A tryptophan on a helix, grouped with a methionine, a second tryptophan and several glycines and alanines, marks a nonpolar patch on our target, a CAP domain-containing protein from Acetobacteraceae. All the structures and binding outcomes that follow come from computation, and none has been measured.

The target: MKKRALLLGLISSAVTMPARAWQGGIDEAVLQEVNAFRRSQGRPPLRLEGRLSRAAQLHSRDMLNHNRMSHSGSDGSDAGLRITRAGYRWRSYRENVGAGYMGVQDAVMGWVYSPGHRENLLADDVTQVGVGYADGPGMMAGNIPRRFWTLVLAAPR

The starting minibinder, 91 residues long: MMTPEEVRARVREKMREAFAQLGSKDREEREAIIDELVEEIAQIALDNGLPIFLARDNEDEAYAVIRLKDGSPFVIPLSLDPEEAAAALEQ

Predicted complex (target, then binder):
Amino acid sequence: MKKRALLLGLISSAVTMPARAWQGGIDEAVLQEVNAFRRSQGRPPLRLEGRLSRAAQLHSRDMLNHNRMSHSGSDGSDAGLRITRAGYRWRSYRENVGAGYMGVQDAVMGWVYSPGHRENLLADDVTQVGVGYADGPGMMAGNIPRRFWTLVLAAPR
Amino acid sequence: MMTPEEVRARVREKMREAFAQLGSKDREEREAIIDELVEEIAQIALDNGLPIFLARDNEDEAYAVIRLKDGSPFVIPLSLDPEEAAAALEQ
């Protein structure tokens, strides 16, 4: 009842998301949407993994800096090499990328409706996931904001 | 504001116009045609207050996805290959 009013009273000018809270909130929200889809299809849930998220975050920034939506990094790397560089010893991996201004729910649903991306979301050979997200000013195509998403799914050795 | 069916029809019209040009062009020109199509599709989505997302799968294929007002997804394959692009118009 009164707790929400007290919070708003102390920070009433604007609700801003700290960088740390933003990163944690988006990762968990993406996980929840991906696992809701996996559960609807009879698949076991995935777990967040920090090294996968660091690799995914760097790739999203790389895509933003080069204004290019691609699985290839600007240095020629693929997702496997990037998660290896982050210290993750993978047995298997898959990657989804995307662009545009959409909330977490819309981003995940965009991948659900793309056949190859859908297969990655439902993969049987992964147990962990990492999330990357980067945005900047301007537009990449038409009125699509320069916002780049990376989802890496993997299983450890 | 357009209905879901009007949005689908308008986007399909733009797809038809763009895809008809692909077969006579080199790769750079085909990329430019598809980029223009994406801009037109994004404008239609913006004019109707609809979310749009671009995606690329592991095989470097791209899609645009619009979530229509009725909640249904409108998936738009963005193929540089004229035969695949023509097949996409069947849906």

The binder lays its first strand across this patch, with its second helix and two more strands making contacts alongside. Each step makes one change to the running best, initially the starting design.

## Step 1: N58D

Binder N58, on the first strand, only grazes target H71. What happens when its amide becomes an acid?

The modelled interface deteriorates, and N58 stays. Although D58 hydrogen-bonds to target N120, that bond may not repay the cost of drawing a charge out of water.

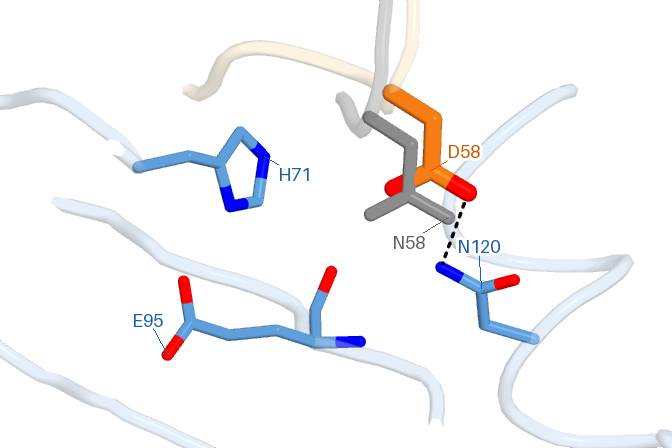
N58D beside target H71, E95 and N120, with the old side chain gray, the new one orange and target residues blue. In every panel, a dashed line is a polar contact in that particular model; the text counts only contacts that most of the models share.

## Step 2: Q43D

On the binder's second helix, Q43 hydrogen-bonds to target N143. How does a shorter, charged aspartate compare?

The modelled interface holds about level, and Q43 is kept. The pose shifts and D43 merely brushes target G142 and N143, suggesting that the original bond contributes little.

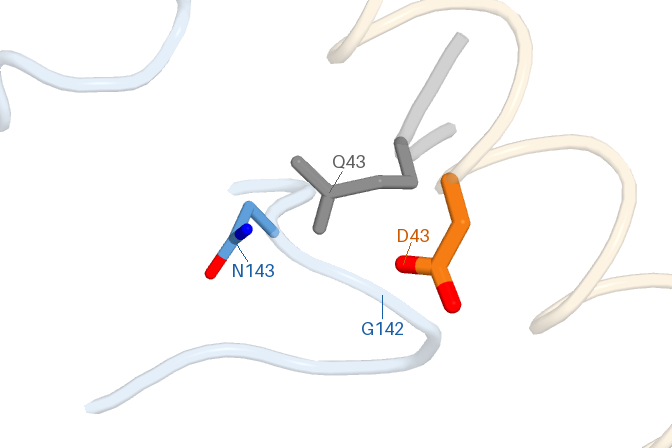
Q43D with target G142 and N143.

## Step 3: R56L

Binder R56, in the first strand, rests against target M69 and hydrogen-bonds to its backbone, while its own backbone bonds to target H71 and H117. What does leucine do here?

Little changes in the quality of the modelled interface, so R56 remains. L56 keeps the bonds to H71 and H117, touches target R4, M69, S70, H71 and V97, and pairs backbones with V97. The added contacts may simply offset the lost bond to M69.

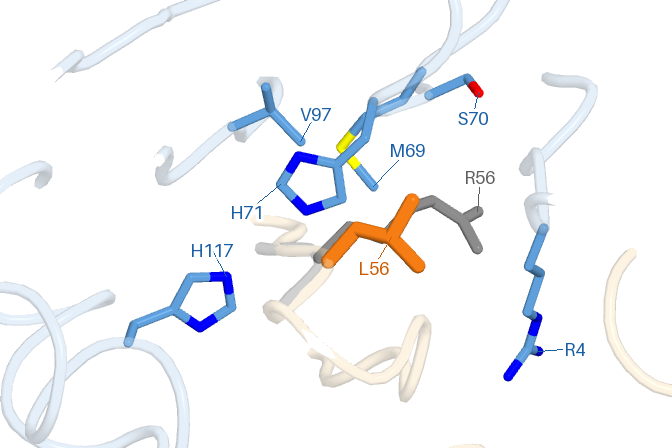
R56L among target R4, M69, S70, H71, V97 and H117.

## Step 4: A42F

The methyl group of binder A42, on the second helix, meets target I144. What if it grows into an aromatic side chain?

The modelled interface improves, and A42F joins the running best. F42 makes only glancing contact with target A99 and Y101, while binder L46 and L54 lose target N143 and I144 respectively. A larger nonpolar group may suit this spot, but the contacts do not clearly explain the gain.

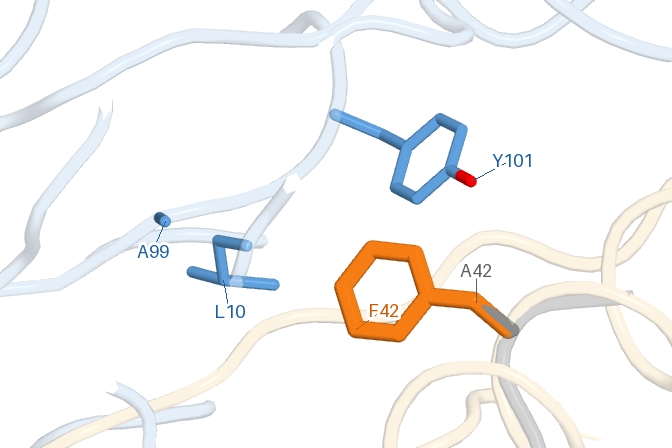
A42F near target L10, A99 and Y101, with the old binder laid onto the new pose.

## Step 5: R67E

From the binder's second strand, R67 forms a salt bridge with target D106 and leans on target M109. What follows from reversing its charge?

The modelled interface deteriorates sharply, and R67 is retained. E67 places a negative charge close to D106, so an attraction has probably become a repulsion.

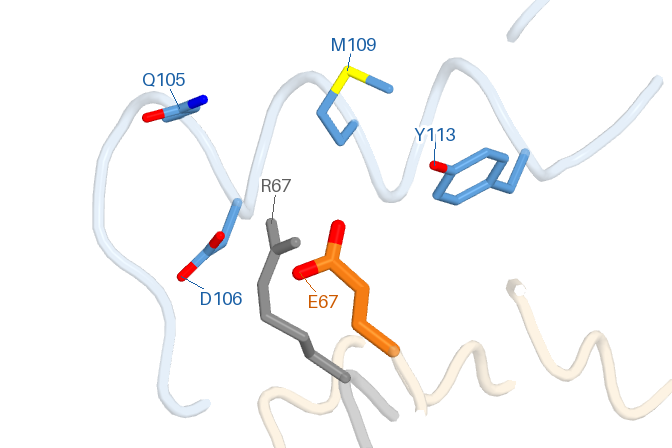
R67E with target Q105, D106, M109 and Y113.

## Step 6: R56L

Binder R56 still contacts target M69 and, through its backbone, H71 and H117. Does leucine behave differently now that F42 is present?

Again the modelled interface is about as good as before, and arginine stays. L56 touches target R4, M69 and H71 and preserves both backbone bonds, which suggests that the positive charge is dispensable.

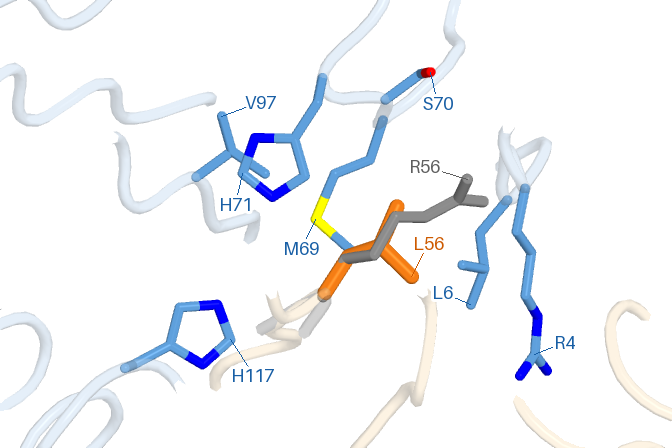
R56L with target residues including R4, M69, H71 and H117.

## Step 7: E59Y

Binder E59 sits in a loop and has no lasting contact with the target. What would a tyrosine do there?

It makes the modelled interface deteriorate, so E59 remains. Y59 finds no steady partner either, the pose shifts, and binder A55 loses touch with target H117. The harm is probably indirect.

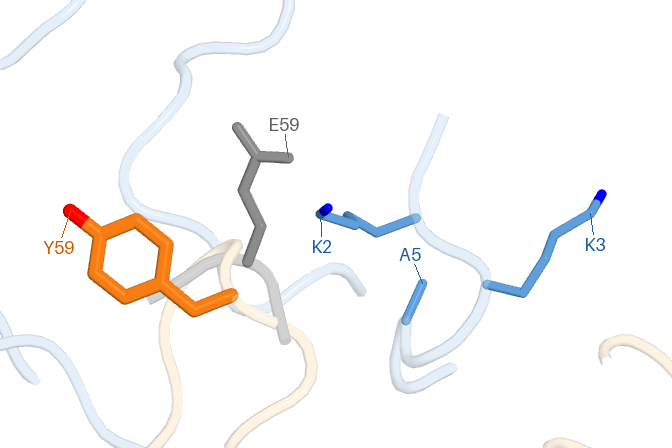
E59Y with target K2, K3 and A5.

## Step 8: F42M

The ring of binder F42 skims target A99 and Y101. How does flexible methionine fare in its place?

The modelled interface neither improves nor deteriorates appreciably, and F42 is kept. M42 settles against target M140, A141 and I144. Since two side chains with different partners do equally well, nonpolar bulk may matter more than aromaticity.

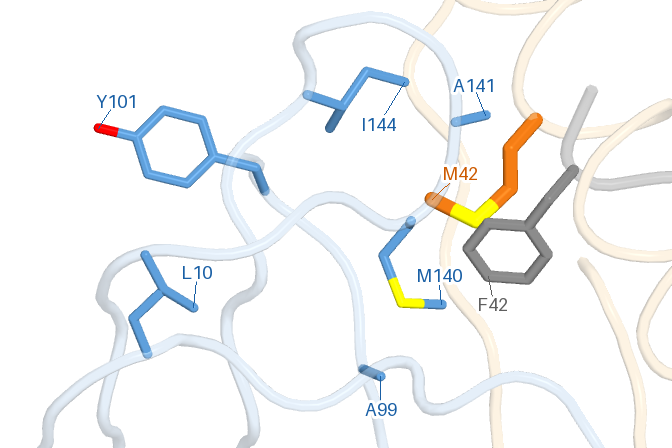
F42M among target L10, A99, Y101, M140, A141 and I144.

## Step 9: E39F

In the running best, E39 on the second helix has no stable target partner. What comes of making it phenylalanine?

The result is a deterioration of the modelled interface, and the change is dropped. F39 lies against target A141 and G142, but binder A55 again parts from target H117. The new packing may come at the expense of the first strand's fit.

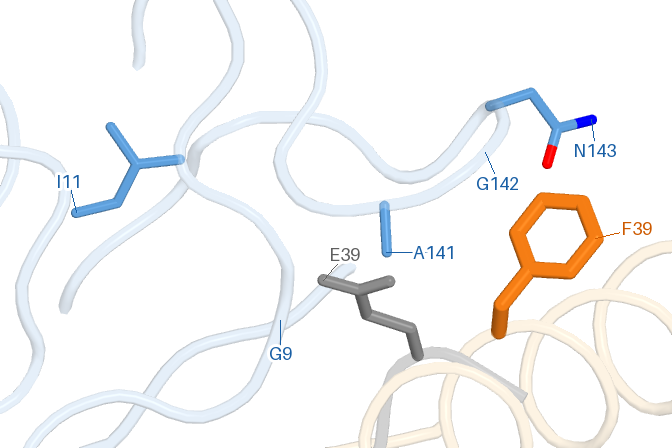
E39F with target G9, I11, A141, G142 and N143.

## Step 10: A62G

Binder A62, in the second strand, makes no consistent target contact. Does removing its methyl group matter?

The modelled interface stays roughly even, and alanine is retained. G62 has no steady contact either, so the position probably adds little to predicted binding.

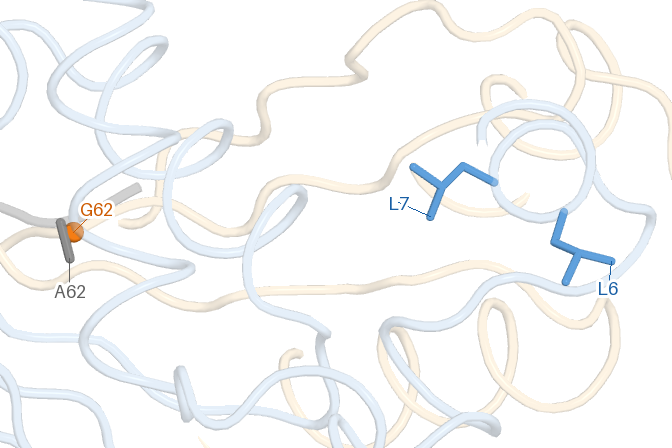
A62G with target L6 and L7.

## Step 11: D57E

On the binder's first strand, D57 touches and hydrogen-bonds to target H117. What does one more methylene do, with the charge unchanged?

With glutamate the modelled interface improves, and D57E is carried forward. E57 hydrogen-bonds to target S114 and the backbone of G116 while lying against G116 and H117. The extra reach likely lets the carboxylate find better polar partners at the start of this target helix.

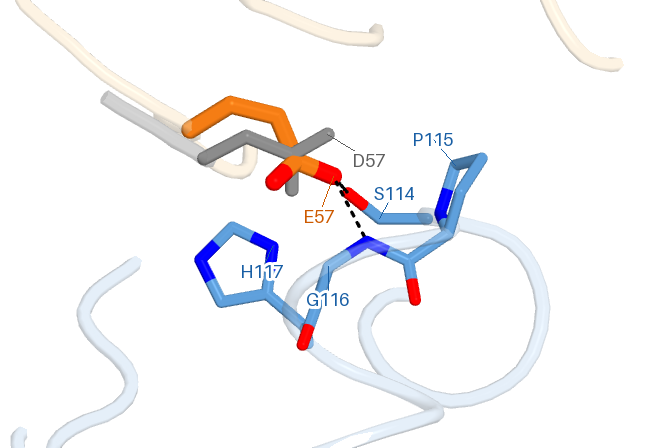
D57E with target S114, P115, G116 and H117.

## Step 12: R56P

Binder R56 now touches target M69, bonds to that residue's backbone, and uses its own backbone to bond to target H117. How does proline fare in this strand?

The modelled interface improves, so R56P enters the running best. P56 nestles against target M69 and V97 and keeps the bond to H117. The pose shifts, bringing binder F42 and I52 against target Y101, while E57 loses its packing against target G116. Leucine also offered nonpolar contact without a gain, so proline's restraint of the backbone may be what helps, though leucine was never tried alongside E57.

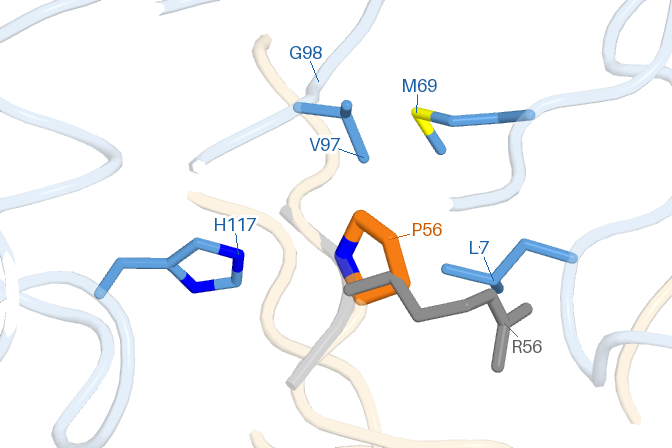
R56P near target L7, M69, V97, G98 and H117, with the old binder laid onto the new pose.

## Step 13: V38W

Binder V38, on the second helix, just reaches target L10. What happens with the much larger tryptophan?

A large deterioration of the modelled interface follows, and V38 stays. W38 gains no steady target contact, and binder I52 comes away from target Y101. The ring may be hard to accommodate, though the contacts alone do not explain so large a loss.

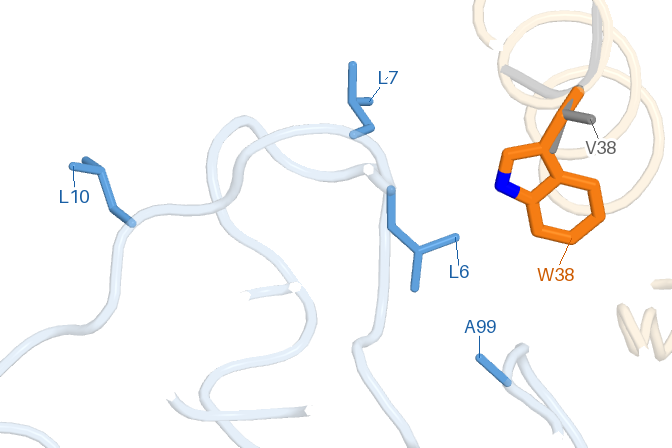
V38W with target L6, L7, L10 and A99.

## Step 14: L54V

In the binder's first strand, L54 touches target L10 and M69 and pairs backbones with target A99. What does the shorter valine do?

It leaves the modelled interface about as favorable, and L54 is kept. V54 loses L10 but holds M69 and the backbone bond. As the pose shifts, binder F42 trades target Y101 for R146, which also forms a salt bridge with binder E39. Gains and losses plausibly cancel.

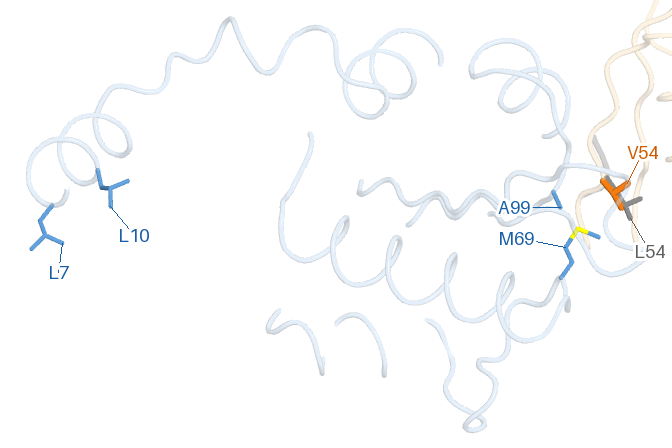
L54V with target L7, L10, M69 and A99.

## Step 15: F53V

Binder F53, also in the first strand, sits among target G98, A99, M102, A107, G110, W111 and W149. How does valine serve in this nonpolar patch?

Here the modelled interface deteriorates, and F53 remains. The pose shifts, and V53 reaches only target M102 and G110. The small glycines and alanines probably leave a hollow that a ring fills and valine cannot.

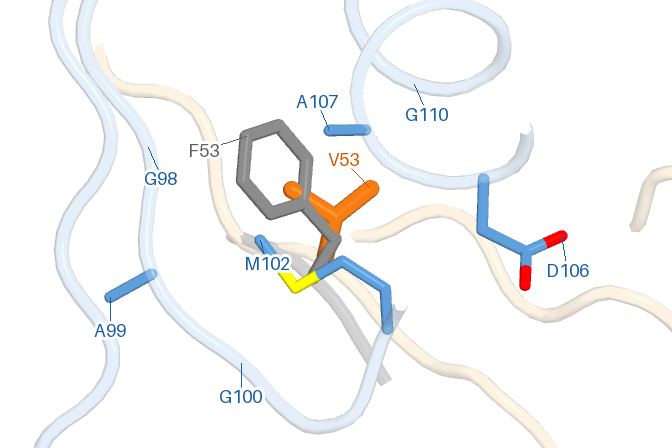
F53V among target G98, A99, G100, M102, D106, A107 and G110.

## What this target wants

The best design overall carries A42F, D57E and R56P. Its modelled interface improves greatly on the start and is predicted with confidence.

Its sequence: MMTPEEVRARVREKMREAFAQLGSKDREEREAIIDELVEEIFQIALDNGLPIFLAPENEDEAYAVIRLKDGSPFVIPLSLDPEEAAAALEQ

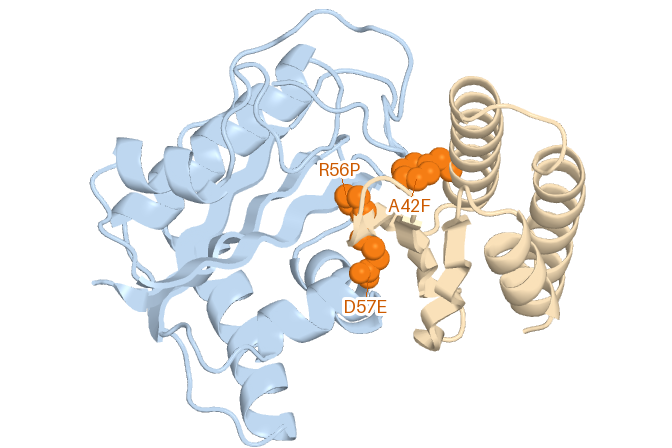
The whole final complex, with the target pale blue, the binder pale orange and side chains that differ from the start as orange spheres.

The predictions favor a binder strand whose backbone pairs with target Y101 and A99 through positions 52 and 54, with a large aromatic side chain at 53 reaching the target's tryptophans. Leucine and valine both serve at 54. Further along, they prefer proline at 56, against target M69 and V97, and glutamate at 57, long enough to bond to target S114 and G116. Beside the strand, they favor nonpolar bulk at binder position 42 and a positive charge at 67 facing target D106.

They count most heavily against an acid at binder position 67 and tryptophan at 38. They also disfavor shrinking 53 to valine, placing aspartate at 58, and putting aromatic rings at 39 or 59.